# Designing a minibinder against Schistosoma SRP9

The target was the signal recognition particle 9 kDa protein (SRP9) from Schistosoma.

Target sequence: MTNFNSWEEFAKAAEVLYLEDPSKCRMCTKYRHVDRKLVVKLTDNHTVLKYVTDMAQDIKKIEKLTTLLMRHMASKEK

Starting binder sequence: DEDEDEDEDEDEGGPPSEASVLRFVRRPVRRLRRLRRRYPAAAAKIRMFTYEAEGNPEFEQALRRLLQ

Computed backbone of the complex, before any changes:
Amino acid sequence: MTNFNSWEEFAKAAEVLYLEDPSKCRMCTKYRHVDRKLVVKLTDNHTVLKYVTDMAQDIKKIEKLTTLLMRHMASKEK
Amino acid sequence: DEDEDEDEDEDEGGPPSEASVLRFVRRPVRRLRRLRRRYPAAAAKIRMFTYEAEGNPEFEQALRRLLQ
């Protein structure tokens, strides 16, 4: 498991991992009420990439990454 | 009325709020639903994007409703 302290490092690693085999990757976004943090994980069952944030500005970044990955998934279904 | 959603910066300096999470999850979830209905073979790939919540039952229920 790799825990990132930087969104940019996480997003870069996530895109690399996803593009290797999109069909094996699973992305989970979890909100924790008790400490108001978002946890983002991307995994392919061998590698786990994790980013935890307490900054509201990261919500938009997470949404944009998720949309980008969905576009890659959808373009293969043409 | 093609007005864009207003982004108010008053709460941007702090931790993520549940309302903001729902706001930004809504569009990806609508896209996933559309793909699931149009392309049944994509249903397994749609399970690859999940959203969870913990610690607030009302928010957990609201998120579950959105994901259905």
């Amino acid at each position: 498991m790799t825990n990132f302290n930087s969104w940019e490092e996480f997003a870069k690693a996530a895109e690399v991992l996803y593009l290797e085999d999109p069909s094996k990757c699973r992305m989970c976004t979890k909100y924790r009420h008790v400490d108001r943090k978002l946890v983002v994980k991307l995994t392919d069952n061998h590698t786990v990439l994790k980013y935890v944030t307490d900054m509201a500005q990261d919500i938009k970044k997470i949404e944009k990454l998720t949309t980008l990955l969905m576009r890659h998934m959808a373009s293969k279904e043409k | 009325d093609e007005d864009e959603d207003e982004d108010e910066d008053e709460d941007e300096g702090g931790p993520p709020s549940e309302a903001s999470v729902l706001r930004f999850v809504r569009r990806p979830v609508r896209r996933l639903r559309r793909l699931r209905r149009r392309y049944p073979a994509a249903a397994a790939k749609i399970r690859m994007f999940t959203y969870e919540a913990e610690g607030n039952p009302e928010f957990e229920q609201a998120l579950r409703r959105l994901l259905q």

All structures and outcomes described here came from computation, and none was measured in an experiment.

## The binder's strand and first helix

The first step, E52D, shortened a glutamate on the binder's strand that lay against target C28 and K30 and shared backbone hydrogen bonds with target T29 and Y31. What E52D did, basically, was reduce predicted binding, and the starting design remained the parent sequence. The variant could not be placed reliably on the target, so it is only a guess that aspartate was too short to preserve the packing.

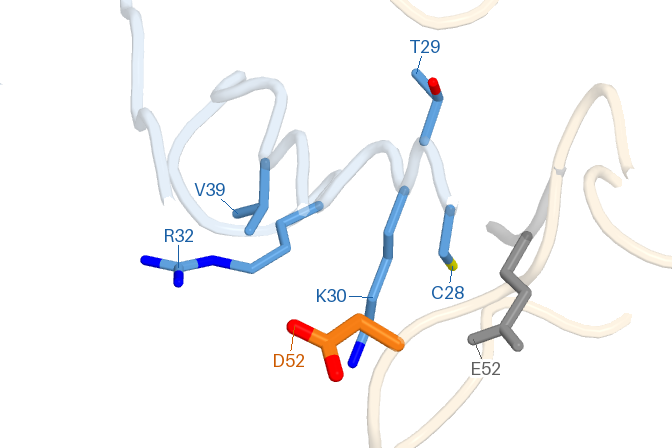
E52D is overlaid on the parent sequence's pose near target C28, T29 and K30, with the old side chain gray, the new one orange and target residues blue. Only one of the repeated predictions is pictured each time, with dashes for its possible hydrogen bonds; the discussion ignores those that don't recur across predictions.

Next, P28E replaced a proline in the binder's first helix that rested on target E63 and M70. With this mutation, modelled binding went up sharply, and the variant became the parent sequence. The new glutamate hydrogen-bonded to target T66, despite sitting near the like charge of target E63. Binder R31 gained a salt bridge to that same E63 and binder F24 reached target I62, although binder K45 lost its salt bridge to target E77. Proline cannot donate a backbone hydrogen bond, so a more regular helix may have contributed alongside the new contacts.

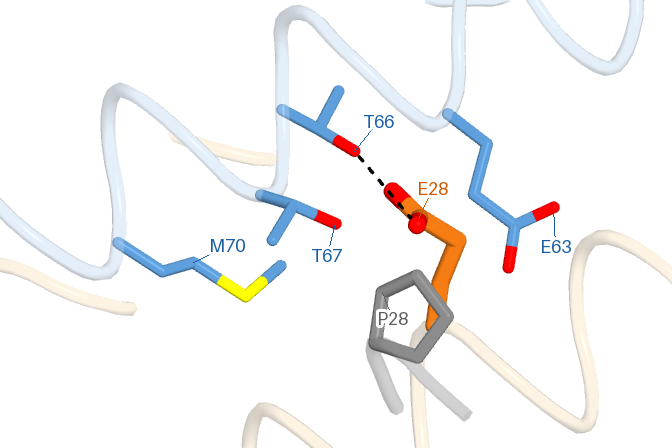
P28E is shown with target E63, T66, T67 and M70.

Back on the strand, Y51I changed a tyrosine that leaned on target T29. The variant's predicted affinity decreased greatly, and it was dropped. Isoleucine hardly reached T29, and binder V21, E28 and L35 each lost some packing. The large ring may have helped hold the first helix in position as well as covering the target's strand.

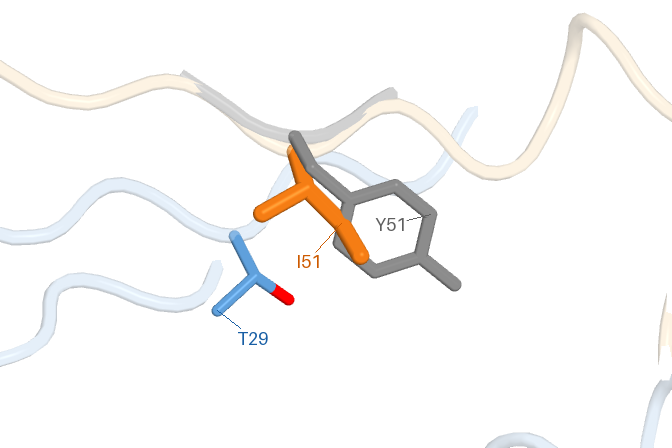
Y51I is shown beside target T29.

R31E reversed the charge of a first-helix arginine that touched target M70 and formed the salt bridge with target E63. Its effect was to reduce computed binding, so arginine stayed. The glutamate found its own salt bridge, with target R71, but binder E28 no longer packed against target T66. Arginine probably suited the site because it offset the neighboring negative charges of binder E28 and target E63.

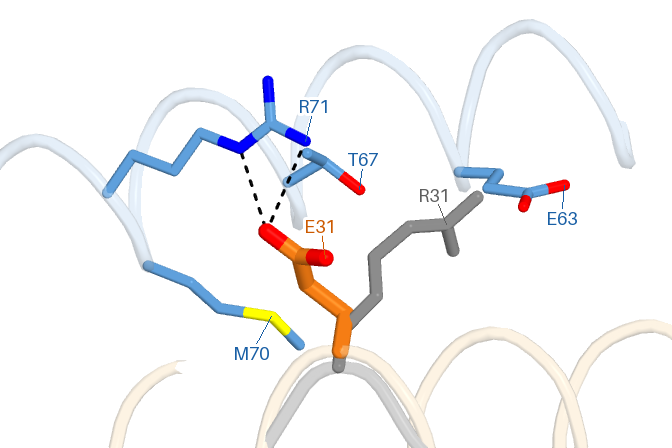
R31E is shown with target E63, M70 and R71.

## The leading loop and the helical contacts

P16Q altered the loop before the binder's first helix, where proline nestled among target Y31, R36, L38, D54, M55 and A56 and its backbone hydrogen-bonded to Y31. With glutamine there, predicted binding went down, and the parent sequence was kept. The new residue hydrogen-bonded to the backbone of target T53 and D54 but lost hold of Y31, R36 and M55. The added polar bonds apparently could not replace the fit of a compact, rigid ring.

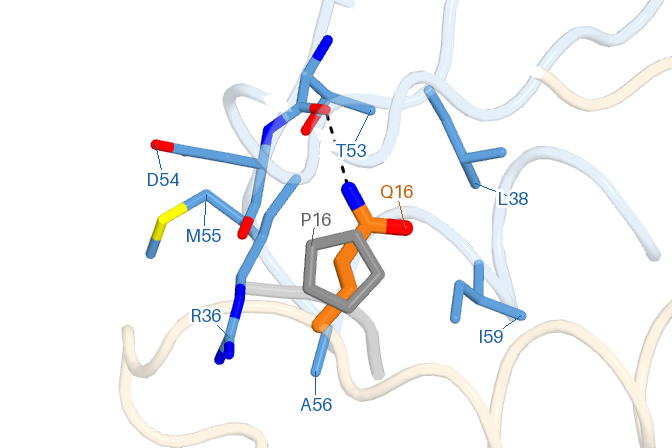
P16Q is shown with target R36, L38, T53, D54 and A56.

L35D put a charge in place of a first-helix leucine that covered target M70, M73 and A74. The variant's expected affinity decreased, and it was set aside. Aspartate only grazed M70, although binder K45 regained its salt bridge to target E77. A short, charged side chain was probably a poor match for this nonpolar patch.

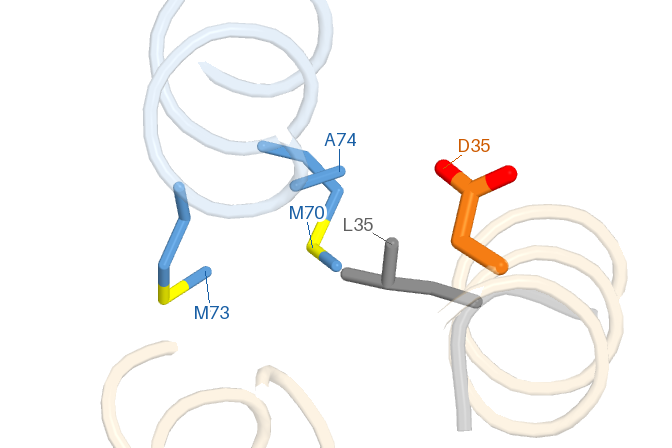
L35D is shown with target M70, M73 and A74.

In the binder's second helix, K45Y replaced a lysine that lay along target M73. The mutation lowered modelled binding and was not kept. Tyrosine still touched M73 and also reached target P22, S23 and K76, so the contacts alone did not explain the result.

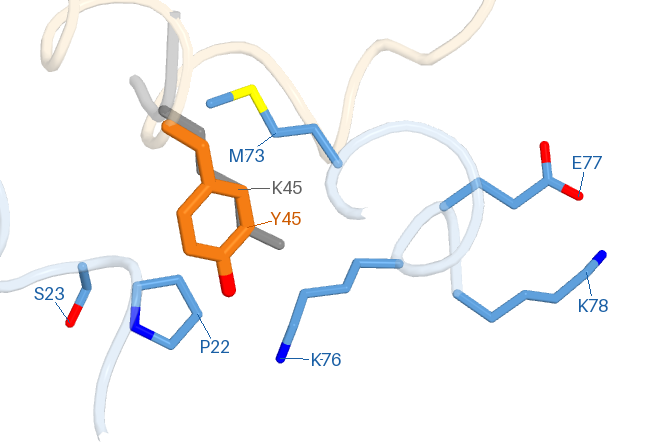
K45Y is shown with target P22, S23, M73 and K76.

F24N exchanged a first-helix phenylalanine, seated against target I59, I62 and E63, for a small polar residue. Predicted binding went down steeply, and phenylalanine stayed. Asparagine kept touching I59 and E63 but not I62, and the hydrogen bond from binder E28 to target T66 disappeared. The ring likely anchored the helix by burying the target's isoleucines, which an amide would do poorly.

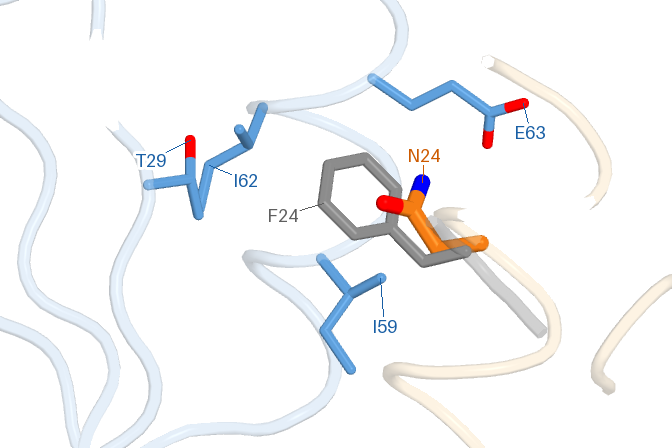
F24N is shown with target I59, I62 and E63.

L35W returned to the binder leucine over target M70, M73 and A74, this time with a bulky aromatic residue. The variant's computed affinity decreased, leaving the parent sequence unchanged. Tryptophan met target M70, R71 and A74 but missed M73, and contacts shifted along the helix. Together with L35D, this suggested that the patch selected for shape as well as hydrophobicity.

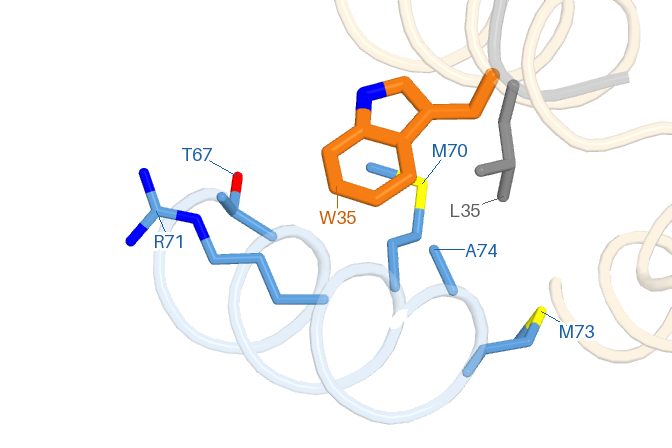
L35W is shown with target M70, R71, M73 and A74.

## The end of the strand and the loops

E54K reversed the charge of a binder strand residue that touched target K30 and R32, formed a salt bridge with K30, and paired its backbone with target Y31 and H33. What this did was weaken predicted binding, so glutamate was retained. The backbone hydrogen bonds survived, but the side-chain contacts vanished. Lysine was presumably unwelcome beside the target's positive charges.

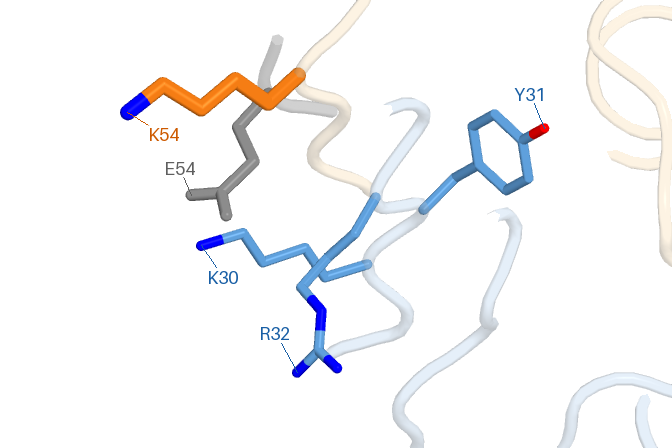
E54K is shown with target K30, Y31 and R32.

Y39A trimmed a tyrosine that touched target A74 from the loop after the binder's first helix. Modelled binding stayed about where it was, and the parent sequence kept its tyrosine. Alanine gave up A74 and only brushed target E77, which suggested that the ring contributed little at this edge of the interface.

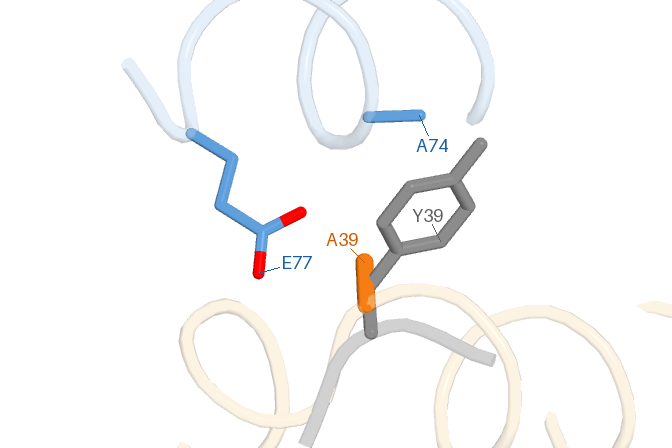
Y39A is shown with target A74 and E77.

In the loop after the binder's strand, N56A removed an amide side chain that rested against target H33. The variant's predicted affinity decreased, and it was not carried forward. Alanine scarcely reached H33, while binder E54 lost contact with target R32 and binder V21 with target L38. Asparagine may have helped seat the end of the strand.

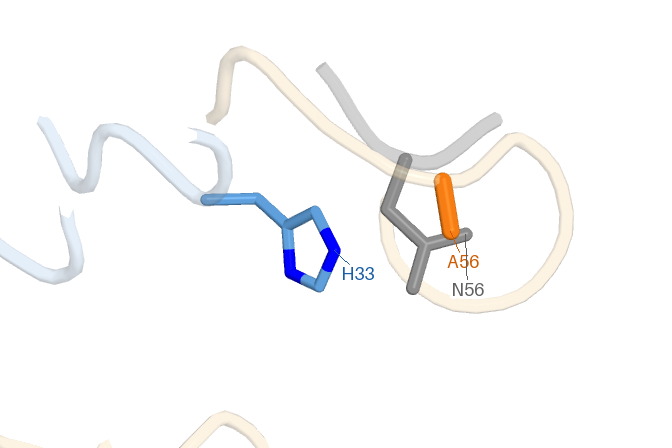
N56A is shown beside target H33.

P16S revisited the binder proline held among target Y31, R36, L38 and the stretch from D54 to A56. The mutation reduced expected binding, so proline remained. Serine made only a glancing contact with A56, while binder G14 and P15 picked up contacts with target D54. Like glutamine, serine lost target Y31 and R36, supporting the idea that this site favored proline's ring and restricted backbone.

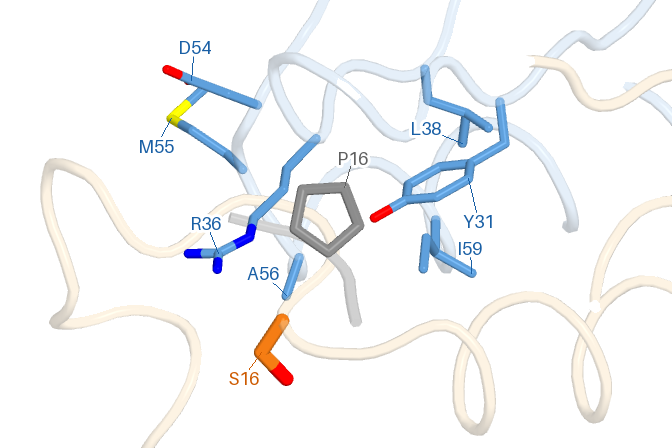
P16S is shown with target Y31, R36, L38, D54 and A56.

## Along the first and second helices

L35R placed a long, positive side chain where the binder's leucine met target M70, M73 and A74. With arginine there, computed binding went down, and leucine was kept. Only the M70 contact remained, and binder R31 lost its own contact with that methionine. Aspartate, tryptophan and arginine had each lost target M73, so leucine's advantage probably lay in fitting the whole patch.

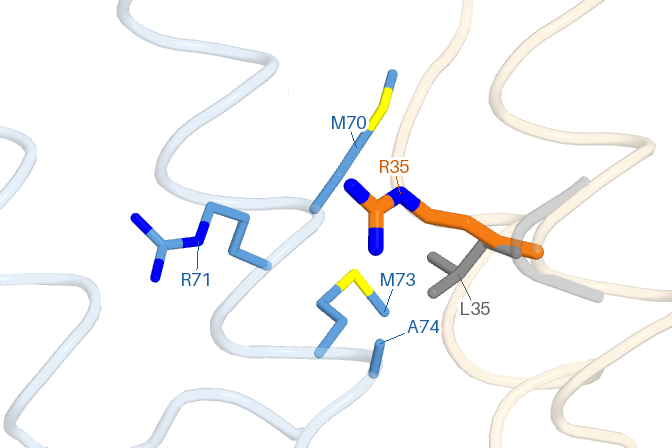
L35R is shown with target M70, R71, M73 and A74.

V21L enlarged a first-helix valine tucked against target Y31 and L38. The variant's modelled affinity decreased, and the parent sequence stood. Leucine kept those contacts and added target I59, but binder P16 lost its hydrogen bond to target Y31 and its packing against target Y31 and R36. The extra bulk seemed to crowd the neighboring loop out of place.

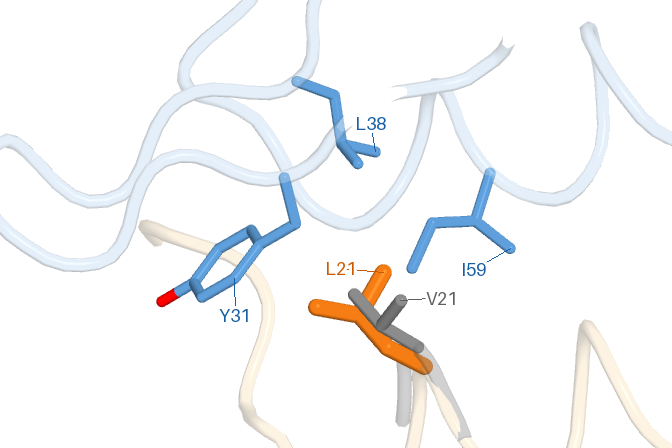
V21L is shown with target Y31, L38 and I59.

A41H changed an alanine in the binder's second helix that lay just within reach of target E77. What A41H did was boost predicted binding, and the variant became the parent sequence. Histidine hydrogen-bonded to the backbone of target M73 and settled against target K76. Its polar ring likely bridged a gap that alanine was too small to span.

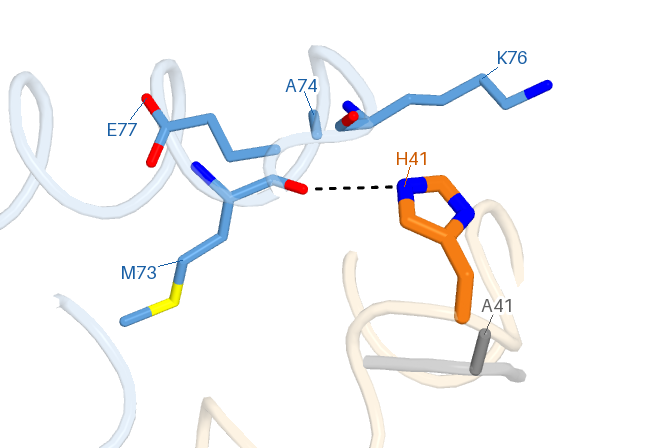
A41H is shown with target M73, A74, K76 and E77.

## The interface as a whole

The best design carried P28E/A41H, and its predicted binding was far better than that of the starting design.

Final binder sequence: DEDEDEDEDEDEGGPPSEASVLRFVRREVRRLRRLRRRYPHAAAKIRMFTYEAEGNPEFEQALRRLLQ

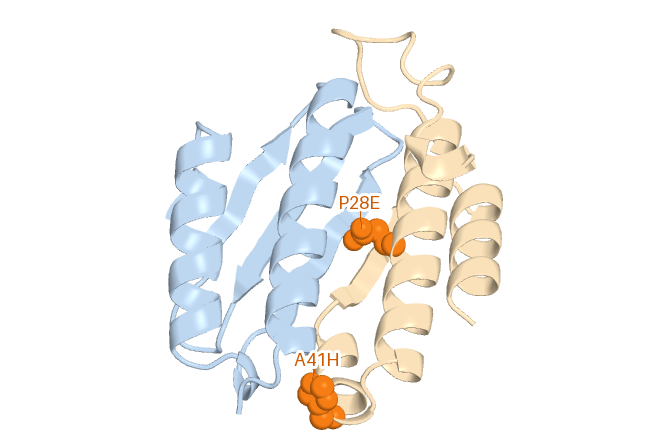
The whole complex is shown with the target pale blue, the binder pale orange and the P28E/A41H side chains as orange spheres.

The predictions favored a binder whose strand paired with the target's backbone from M27 to H33, with well-fitted nonpolar residues alongside. These were binder P16 and V21 against target Y31 and L38, an aromatic F24 against target I59 and I62, and L35 across target M70, M73 and A74. Along and just beyond the strand, they favored a full-length glutamate at binder position 52, tyrosine at 51, a negative charge at 54 facing target K30, and asparagine at 56. In the helices, they favored glutamate at 28 bonding to target T66, arginine at 31 pairing with target E63, and histidine at 41 reaching the backbone of target M73.

The largest predicted losses came from removing the rings of binder F24 and Y51, whereas the ring of Y39 appeared dispensable. The predictions also argued against reversing the charge at binder position 31 or 54, putting a charge at 35, swapping P16 for a polar residue, or adding bulk at 21, 35 or 45, even when the larger side chain made new contacts.